# Fitting a helical minibinder to 5-formyltetrahydrofolate cyclo-ligase

A phenylalanine on a helix of the target, 5-formyltetrahydrofolate cyclo-ligase from Bacillales, offers its aromatic ring to any approaching binder. A leucine and a proline lie on the adjoining loop, and the wider site includes both arginines and glutamates.

Target sequence: MNKAALRARMKIRLQQMSEAEFRKETAEIQELFLQSDSWKNSRTIGLTISQNREADTKRLIEEAWRQGKGVAVPKCYPADRSMEFRLLTSYGQLETVYSGLKEPVISETLPAGKSSIDVMAVPGICFDPRGYRIGYGGGYYDRYLSDFKGETVSLAFSFQILPLIPAERYDVPVRRIITENEVLQCRE

The starting binder has 65 residues and meets the site with two helices: MRLADRLRARKAKRIMKFWARRYARAYDRYMRSGSKKDERSYKFYQRKYIRALRAYQEARRRARR

Co-folded model of the target and the binder:
Amino acid sequence: MNKAALRARMKIRLQQMSEAEFRKETAEIQELFLQSDSWKNSRTIGLTISQNREADTKRLIEEAWRQGKGVAVPKCYPADRSMEFRLLTSYGQLETVYSGLKEPVISETLPAGKSSIDVMAVPGICFDPRGYRIGYGGGYYDRYLSDFKGETVSLAFSFQILPLIPAERYDVPVRRIITENEVLQCRE
Amino acid sequence: MRLADRLRARKAKRIMKFWARRYARAYDRYMRSGSKKDERSYKFYQRKYIRALRAYQEARRRARR
């Protein structure tokens, strides 16, 4: 099955989660991340503004602020498929773009350089135990992560972990995956 | 490089492939049914496969030294 077919099937499965199942498993993923050394030792965390049936990042963003951590969120540039992370200090600094995504307003935020981000929460639709991902298309994170030196973690429901994802030469695997059940060490 | 390390890596690869097939079957069954029985099953095989994968990765590192 190719990447597009895997992505489509997984999107359907995500929509089939009941609200109770989604809330419970999201809370379990968040708790495992909050308890991890990755979280505890970070001063600045890269997070997405979650959408659709992704594991929700809102609690993580709010907890990072409460703990005095920096929160860096992405702004995407479709023309060259690049991303810039920017420090977010309140939700009022977000704008909704045409894709429905929430992104930081440049004039109200400061840039967060790659070297300042200790841990990156990397989104995806499908994952495998080696840390490879199928994203939403476009390759934004694989491009961004090519020279990222911090720790990489993905948050995923257990059913998003497939036995094997077709990986390509330039795909960048994440170091860890956190599920509702456990922290998977994908890389050393 | 030691012959014994290579043989251990080959054995670990066979065990990993054994669990990979069972994980794949259980996962596909769960994705069709959505049942709690099939959920418990695929999670069991997933844990077995991940353990076997890590054992293979370690054996491979030793064989490549």
């Amino acid at each position: 099955m190719n990447k597009a077919a895997l992505r489509a099937r997984m999107k359907i499965r995500l929509q089939q989660m009941s609200e109770a199942e989604f809330r419970k498993e999201t809370a379990e993923i968040q708790e495992l991340f909050l308890q991890s050394d990755s979280w505890k030792n970070s001063r600045t965390i890269g997070l997405t503004i979650s959408q659709n049936r992704e594991a929700d990042t809102k609690r993580l963003i709010e907890e990072a602020w409460r703990q005095g951590k920096g929160v860096a969120v992405p702004k995407c540039y479709p023309a060259d498929r690049s991303m810039e992370f920017r420090l977010l200090t309140s939700y009022g600094q977000l704008e909704t773009v045409y894709s429905g995504l929430k992104e930081p307003v440049i004039s109200e935020t400061l840039p967060a350089g790659k070297s300042s981000i200790d841990v990156m929460a990397v989104p995806g639709i499908c994952f495998d135990p080696r840390g490879y991902r199928i994203g939403y298309g476009g390759g934004y994170y694989d491009r961004y992560l090519s020279d990222f030196k911090g720790e990489t973690v993905s948050l995923a429901f257990s059913f998003q972990i497939l036995p094997l994802i077709p990986a390509e030469r330039y795909d960048v695997p994440v170091r860890r995956i956190i599920t509702e059940n456990e922290v998977l060490q994908c890389r050393e | 490089m030691r012959l014994a390390d290579r043989l251990r890596a080959r054995k670990a690869k066979r065990i990993m492939k054994f669990w990979a097939r069972r994980y794949a079957r259980a996962y596909d069954r769960y994705m069709r049914s959505g049942s709690k029985k099939d959920e418990r099953s695929y999670k069991f095989y997933q844990r077995k496969y991940i353990r076997a994968l890590r054992a293979y990765q370690e054996a491979r590192r030793r064989a490549r030294r």

Every structure here is computed, and every statement about binding is inferred from those models, with nothing measured. Each design makes substitutions in the baseline, the best binder so far.

## A24->T, Q46->G and R54->L

True or false: A24->T, Q46->G and R54->L weaken predicted binding? True, and by a wide margin. In the baseline, A24 on the first helix rests against target P163, while Q46 and R54 on the second hydrogen-bond to the target backbone at S158 and Q185.

The variant cannot be placed reliably. Glycine and leucine have no side-chain donors for those bonds, and glycine tends to loosen helices, but the substitutions cannot be judged separately. The starting design remains the baseline.

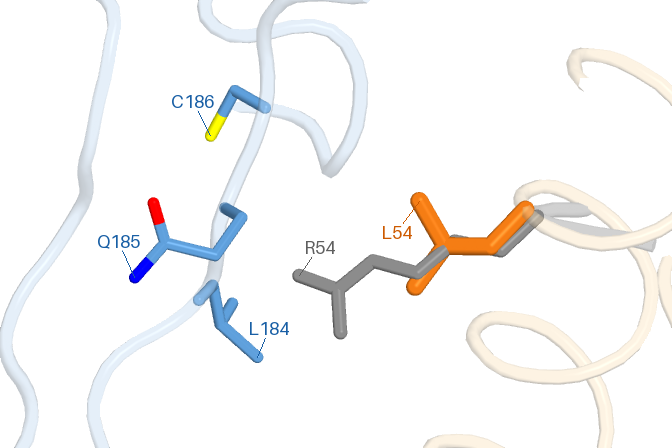
R54->L near target L184, Q185 and C186, with the old side chain gray, the new one orange and target residues blue. Throughout, dashed lines are the polar contacts of just the one model drawn; the text goes by what most predictions agree on, which may be fewer bonds.

## Y23->M

How does Y23->M fare against the baseline? It is predicted to fare worse and is dropped. On the binder's first helix, Y23 hydrogen-bonds to the backbone of target I161 and leans on target L162 and P163. With methionine, the binding geometry becomes uncertain. This loop probably suits tyrosine because it offers both a nonpolar surface for the ring and a partner for the hydroxyl.

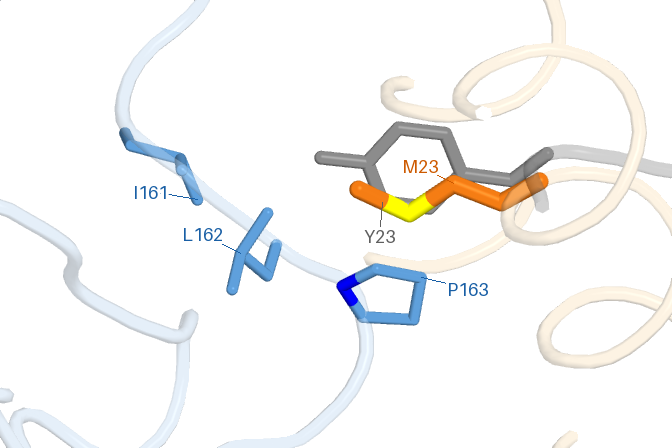
Y23->M beside target I161, L162 and P163.

## Y30->F, R32->D and Q57->R

Would Y30->F, R32->D and Q57->R disrupt binding? No, they enhance predicted binding, and this design becomes the baseline. On the first helix, Y30 hydrogen-bonds to target R13; F30 bonds to it through the backbone instead and also lies against target F159. R32 has no lasting contact, whereas D32 grazes target R13 with a complementary charge.

On the second helix, position 57 gains a bond to the backbone of target C186, although binder R54 loses its bond to target Q185. Any of the substitutions could contribute to the gain.

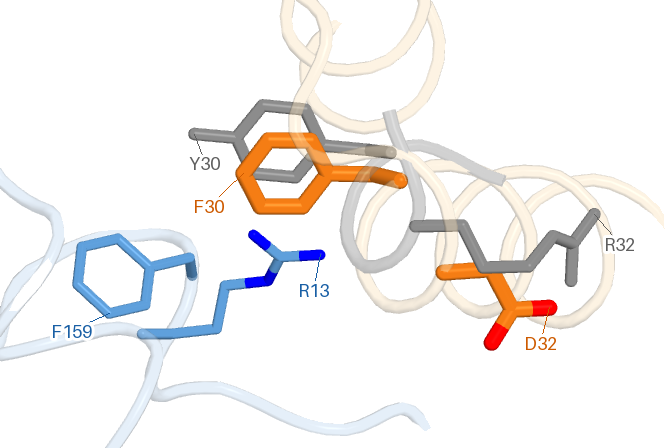
Y30->F and R32->D with target R13 and F159.

## Y27->F and D28->A

True or false: Y27->F with D28->A makes a weaker binder? True, predicted binding weakens, so the baseline stands. Y27, on the first helix, touches target F159, L162 and P163 and hydrogen-bonds to the F159 backbone. F27 leaves target F159, keeps L162 and P163, and reaches L6. A28 gives up the glancing contact between binder D28 and target R9.

The whole binder shifts, forming new polar contacts but pulling its F30 off target F159. That rearrangement may explain the decline.

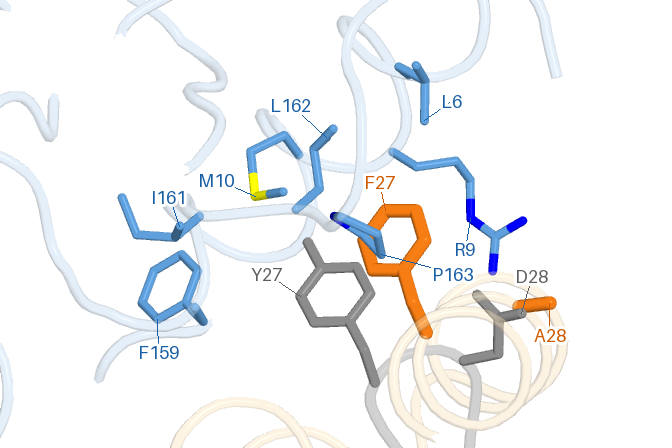
Y27->F and D28->A among target L6, R9, M10, F159, I161, L162 and P163.

## M31->L

How does M31->L compare with the baseline? It fares far worse in the prediction and is set aside. M31, on the first helix, lies across target R9, M10 and R13. Leucine keeps the backbone hydrogen bond to target R13 but nestles only against R9. A branched side chain seems to fit less well in this setting, and a new salt bridge from binder D32 to target R9 does not compensate.

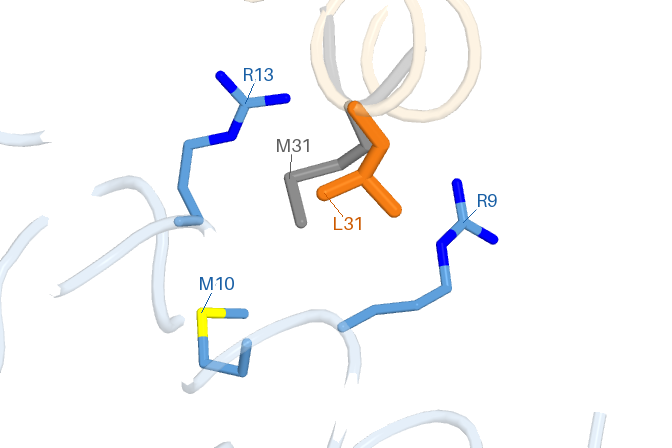
M31->L facing target R9, M10 and R13.

## Y27->L

Would Y27->L disrupt binding? No, predicted binding improves greatly, and L27 joins the baseline. Leucine keeps the tyrosine's nonpolar contacts with target F159 and L162, giving up P163 and the hydrogen bond to the F159 backbone.

Elsewhere, target R9 gains a hydrogen bond from the backbone of binder D28 and a salt bridge with binder D32, and binder Y49 bonds to the backbone of target P163. Binder A24 and R57 lose contacts. The smaller side chain plausibly lets the helices settle more favorably, which can be worth more than one residue's hydrogen bond.

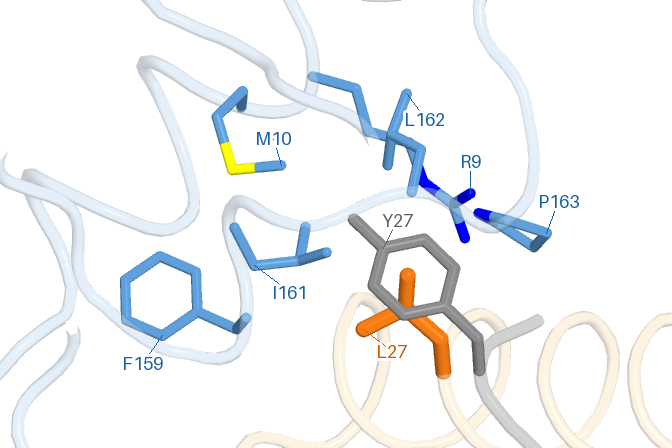
Y27->L among target R9, M10, F159, I161, L162 and P163.

## Y23->E and R54->E

True or false: Y23->E and R54->E weaken binding? True, modelled binding is far weaker, and neither is kept. In the baseline, Y23 bonds to the backbone of target I161 and covers P163, while binder R54 only brushes target E182 and L184.

The variant has no dependable docking. Glutamate is presumably a poor replacement for the ring at 23, and at 54 it may repel target E182.

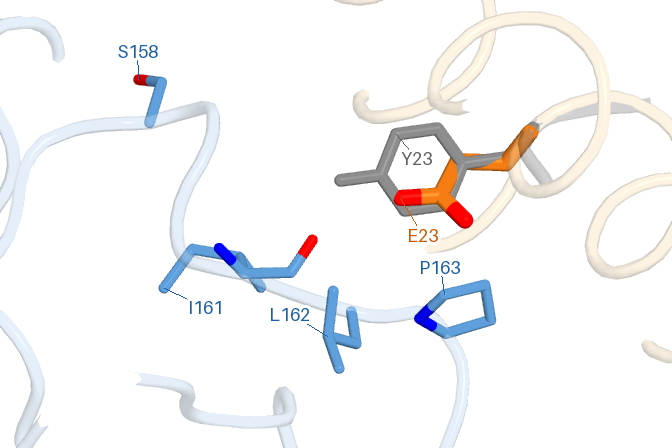
Y23->E overlaid on the baseline's pose, with target S158, I161, L162 and P163.

## M31->L alongside L27

How does M31->L fare now that the baseline carries L27? It is predicted to fare about equally, so methionine stays. Like M31, L31 touches target R9, M10 and R13, and it adds contact with target F159 and a bond from its own backbone to R13. The same substitution is costly beside Y27, so what position 31 tolerates appears to depend on its neighbor one helical turn away.

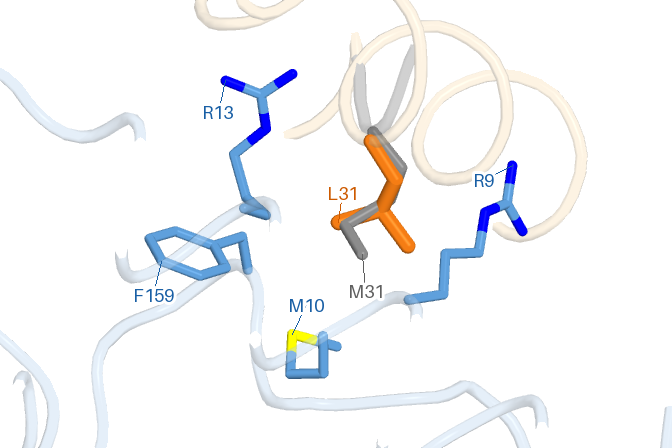
M31->L with target R9, M10, R13 and F159.

## M31->D and K43->V

Would M31->D and K43->V disrupt binding? Yes, severely in the prediction, and the baseline is unchanged. They replace the methionine lying against target R9, M10 and R13 and the second-helix lysine that pairs with target E180. No trustworthy arrangement emerges. Aspartate might seem a natural partner for arginines, but it is short and offers little nonpolar surface, while valine cannot form a salt bridge. Either loss could matter.

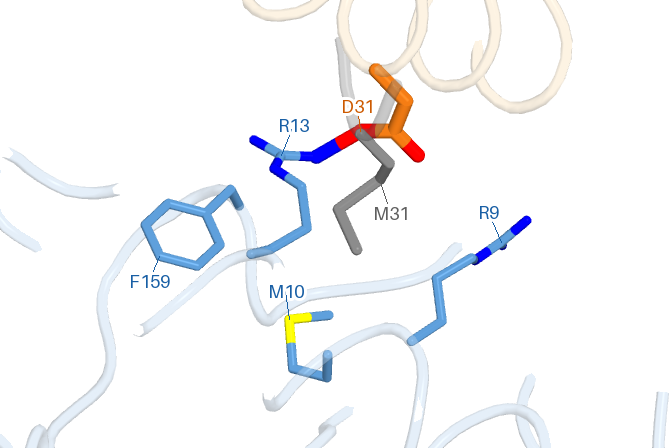
M31->D near target R9, M10, R13 and F159.

## M31->E and Q46->L

True or false: M31->E with Q46->L makes a weaker binder? True, it is predicted to be much weaker and is discarded. Its position on the target is uncertain, so only the old contacts offer clues. Glutamate puts a charge where methionine rests on target R9, M10 and R13, and leucine cannot reproduce glutamine's bond to the backbone of target S158. Both are plausible costs.

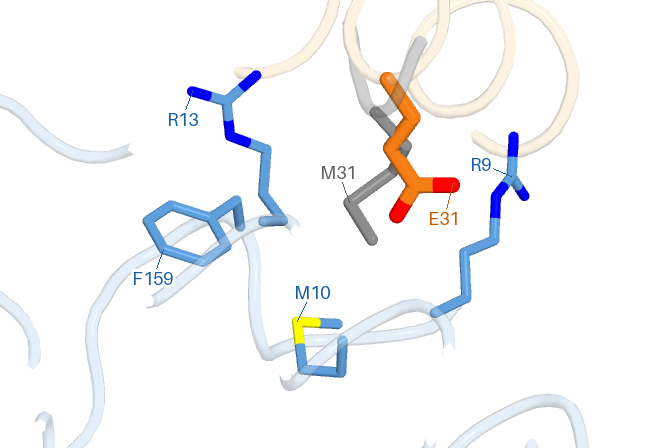
M31->E overlaid on the baseline's pose, with target R9, M10, R13 and F159.

## L27->Y, F30->Y and D32->E

How does a design with L27->Y, F30->Y and D32->E compare? Its computed binding is far worse, and the baseline holds. Y27 regains its bond to the backbone of target F159. Y30 trades nonpolar contact with target R13 and F159 for a hydrogen bond to R13.

Meanwhile, binder positions 28 and 32 lose their salt bridges to target R9, and binder M31 leaves target M10. The restored hydrogen bonds apparently cannot make up for a looser hold on this target helix.

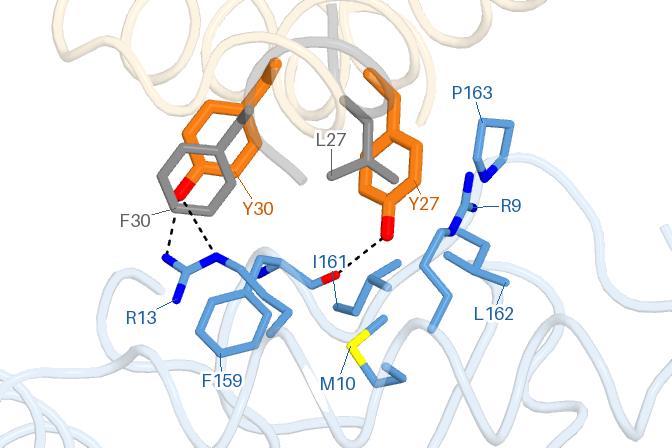
L27->Y and F30->Y among target R9, M10, R13, F159, I161, L162 and P163.

## M31->L and E39->K

Would M31->L with E39->K disrupt binding? No, the pair enhances predicted binding and enters the baseline. E39, on the second helix, sits near the like charges of target E21 and E25, whereas K39 forms salt bridges with them. L31 keeps methionine's partners and adds target F159, and binder Y42 gains a hydrogen bond to target S158.

Because M31->L alone changes little on the same baseline, the gain probably comes from turning repulsion into attraction at position 39.

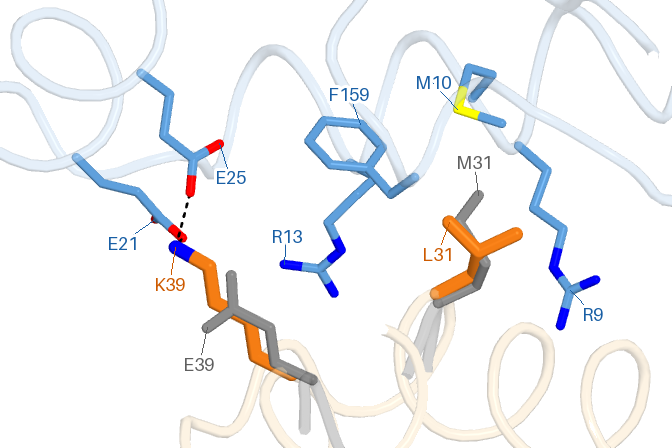
M31->L and E39->K with target R9, M10, R13, E21, E25 and F159.

## R8->E, M16->E and R60->K

True or false: R8->E, M16->E and R60->K weaken binding? False; predicted binding barely shifts, and they are not carried forward. Binder positions 8 and 16 on the first helix and 60 on the second make no persistent target contact before or after, which likely explains why even a charge reversal is tolerated.

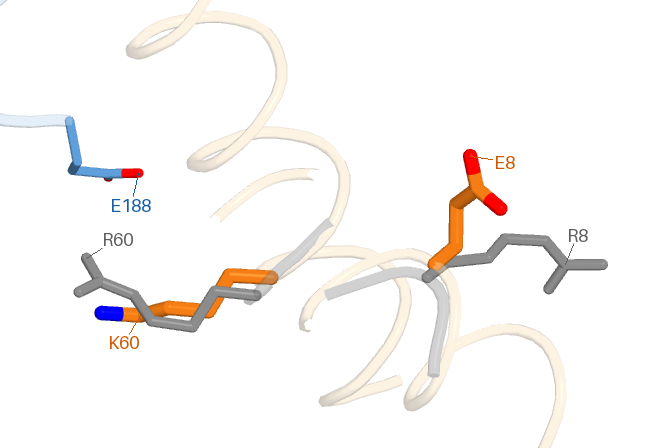
R60->K and R8->E with target E188.

## A24->Q and Y42->W

Briefly, how does A24->Q with Y42->W fare? It is predicted to fare far worse, leaving the baseline in place. Q24 meets target P163 more fully than alanine does. On the second helix, W42 still lies against target S158 and F159 but lacks tyrosine's hydrogen bonds to S158 and the F159 backbone.

Binder K43 also loses its salt bridges to target E25 and E180. The bulkier ring is a reasonable suspect, though no design tests it alone.

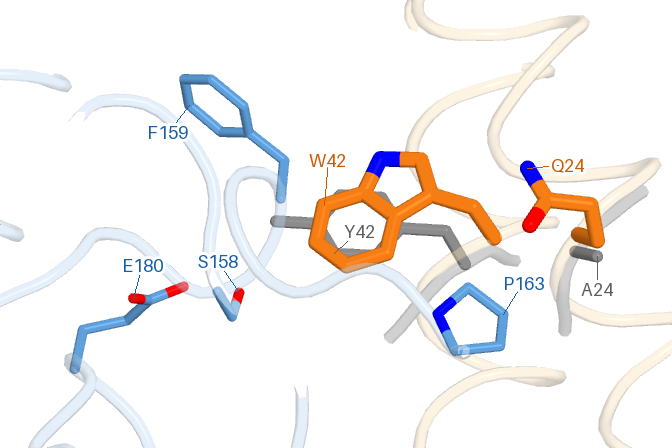
Y42->W and A24->Q near target S158, F159, P163 and E180.

## D32->R, K43->W and Q46->R

Would D32->R, K43->W and Q46->R disrupt binding? Yes, modelled binding falls sharply, and none is retained. R32 replaces a salt bridge to target R9 with a like charge beside it. W43 exchanges salt bridges to target E25 and E180 for a hydrogen bond to S158.

Position 46 leaves the backbone of target S158 to pair with E182, which binder R54 then no longer holds. Together, the substitutions seem to spoil the match of charges.

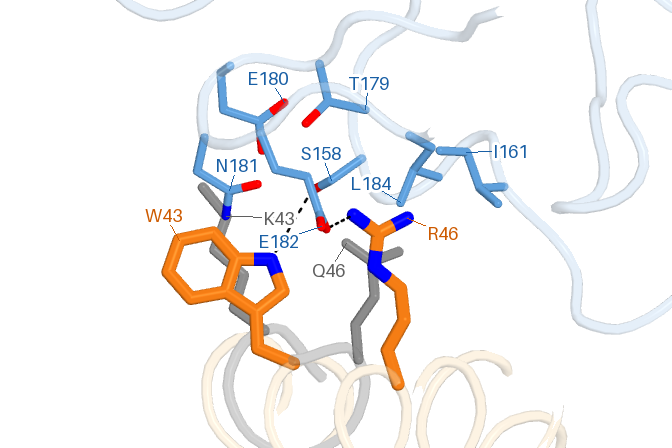
Q46->R and K43->W among target S158, I161, T179, E180, N181, E182 and L184.

## I50->Y

True or false: I50->Y makes a weaker binder? False; predicted binding is about the same, and isoleucine stays. On the second helix, I50 touches target L184. Tyrosine keeps that contact and extends to target E182, while binder R54 loses a bond to the backbone of target V183. The gain and loss may cancel.

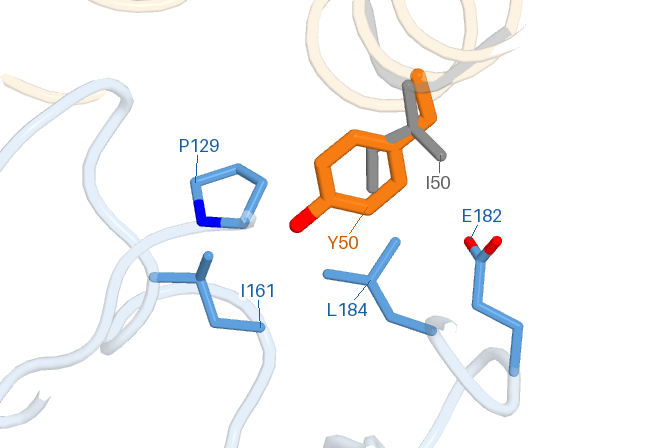
I50->Y beside target P129, I161, E182 and L184.

## What this target wants from a binder

The best design carries Y27->L, Y30->F, M31->L, R32->D, E39->K and Q57->R. It is predicted to bind far better than the start, with a confidently modelled interface.

Final sequence: MRLADRLRARKAKRIMKFWARRYARALDRFLDSGSKKDKRSYKFYQRKYIRALRAYREARRRARR

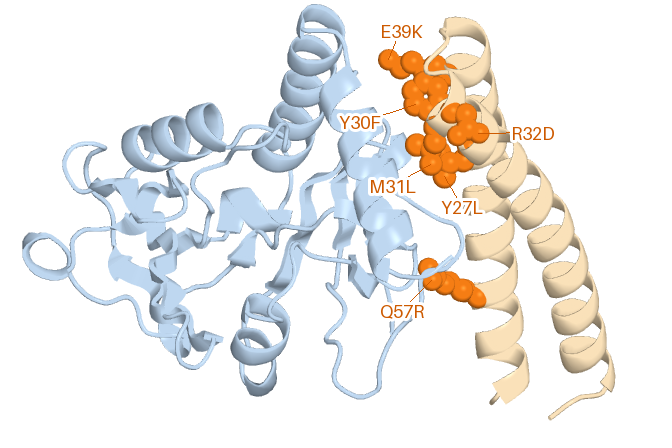
The final complex, with the target pale blue, the binder pale orange and side chains that differ from the start as orange spheres.

The predictions favor a nonpolar cluster around target F159: leucine at binder position 27, phenylalanine at 30, and methionine at 31, or leucine there once L27 is present. They also favor keeping binder Y23, Y42 and Q46, whose polar tips reach the target backbone at I161, F159 and S158.

Around this center, the models prefer complementary charges, with aspartates at binder positions 28 and 32 facing target R9, and lysines at 39 and 43 facing the patch of target E21, E25 and E180. Binder position 50 accepts isoleucine or tyrosine, and 8, 16 and 60 appear permissive.

The predictions argue against tyrosine at 27 and against losing the tyrosine at 23. With less certainty, since these substitutions come in groups, they also disfavor acids at 31, tryptophan at 42, replacing K43 or Q46, and placing like charges opposite one another.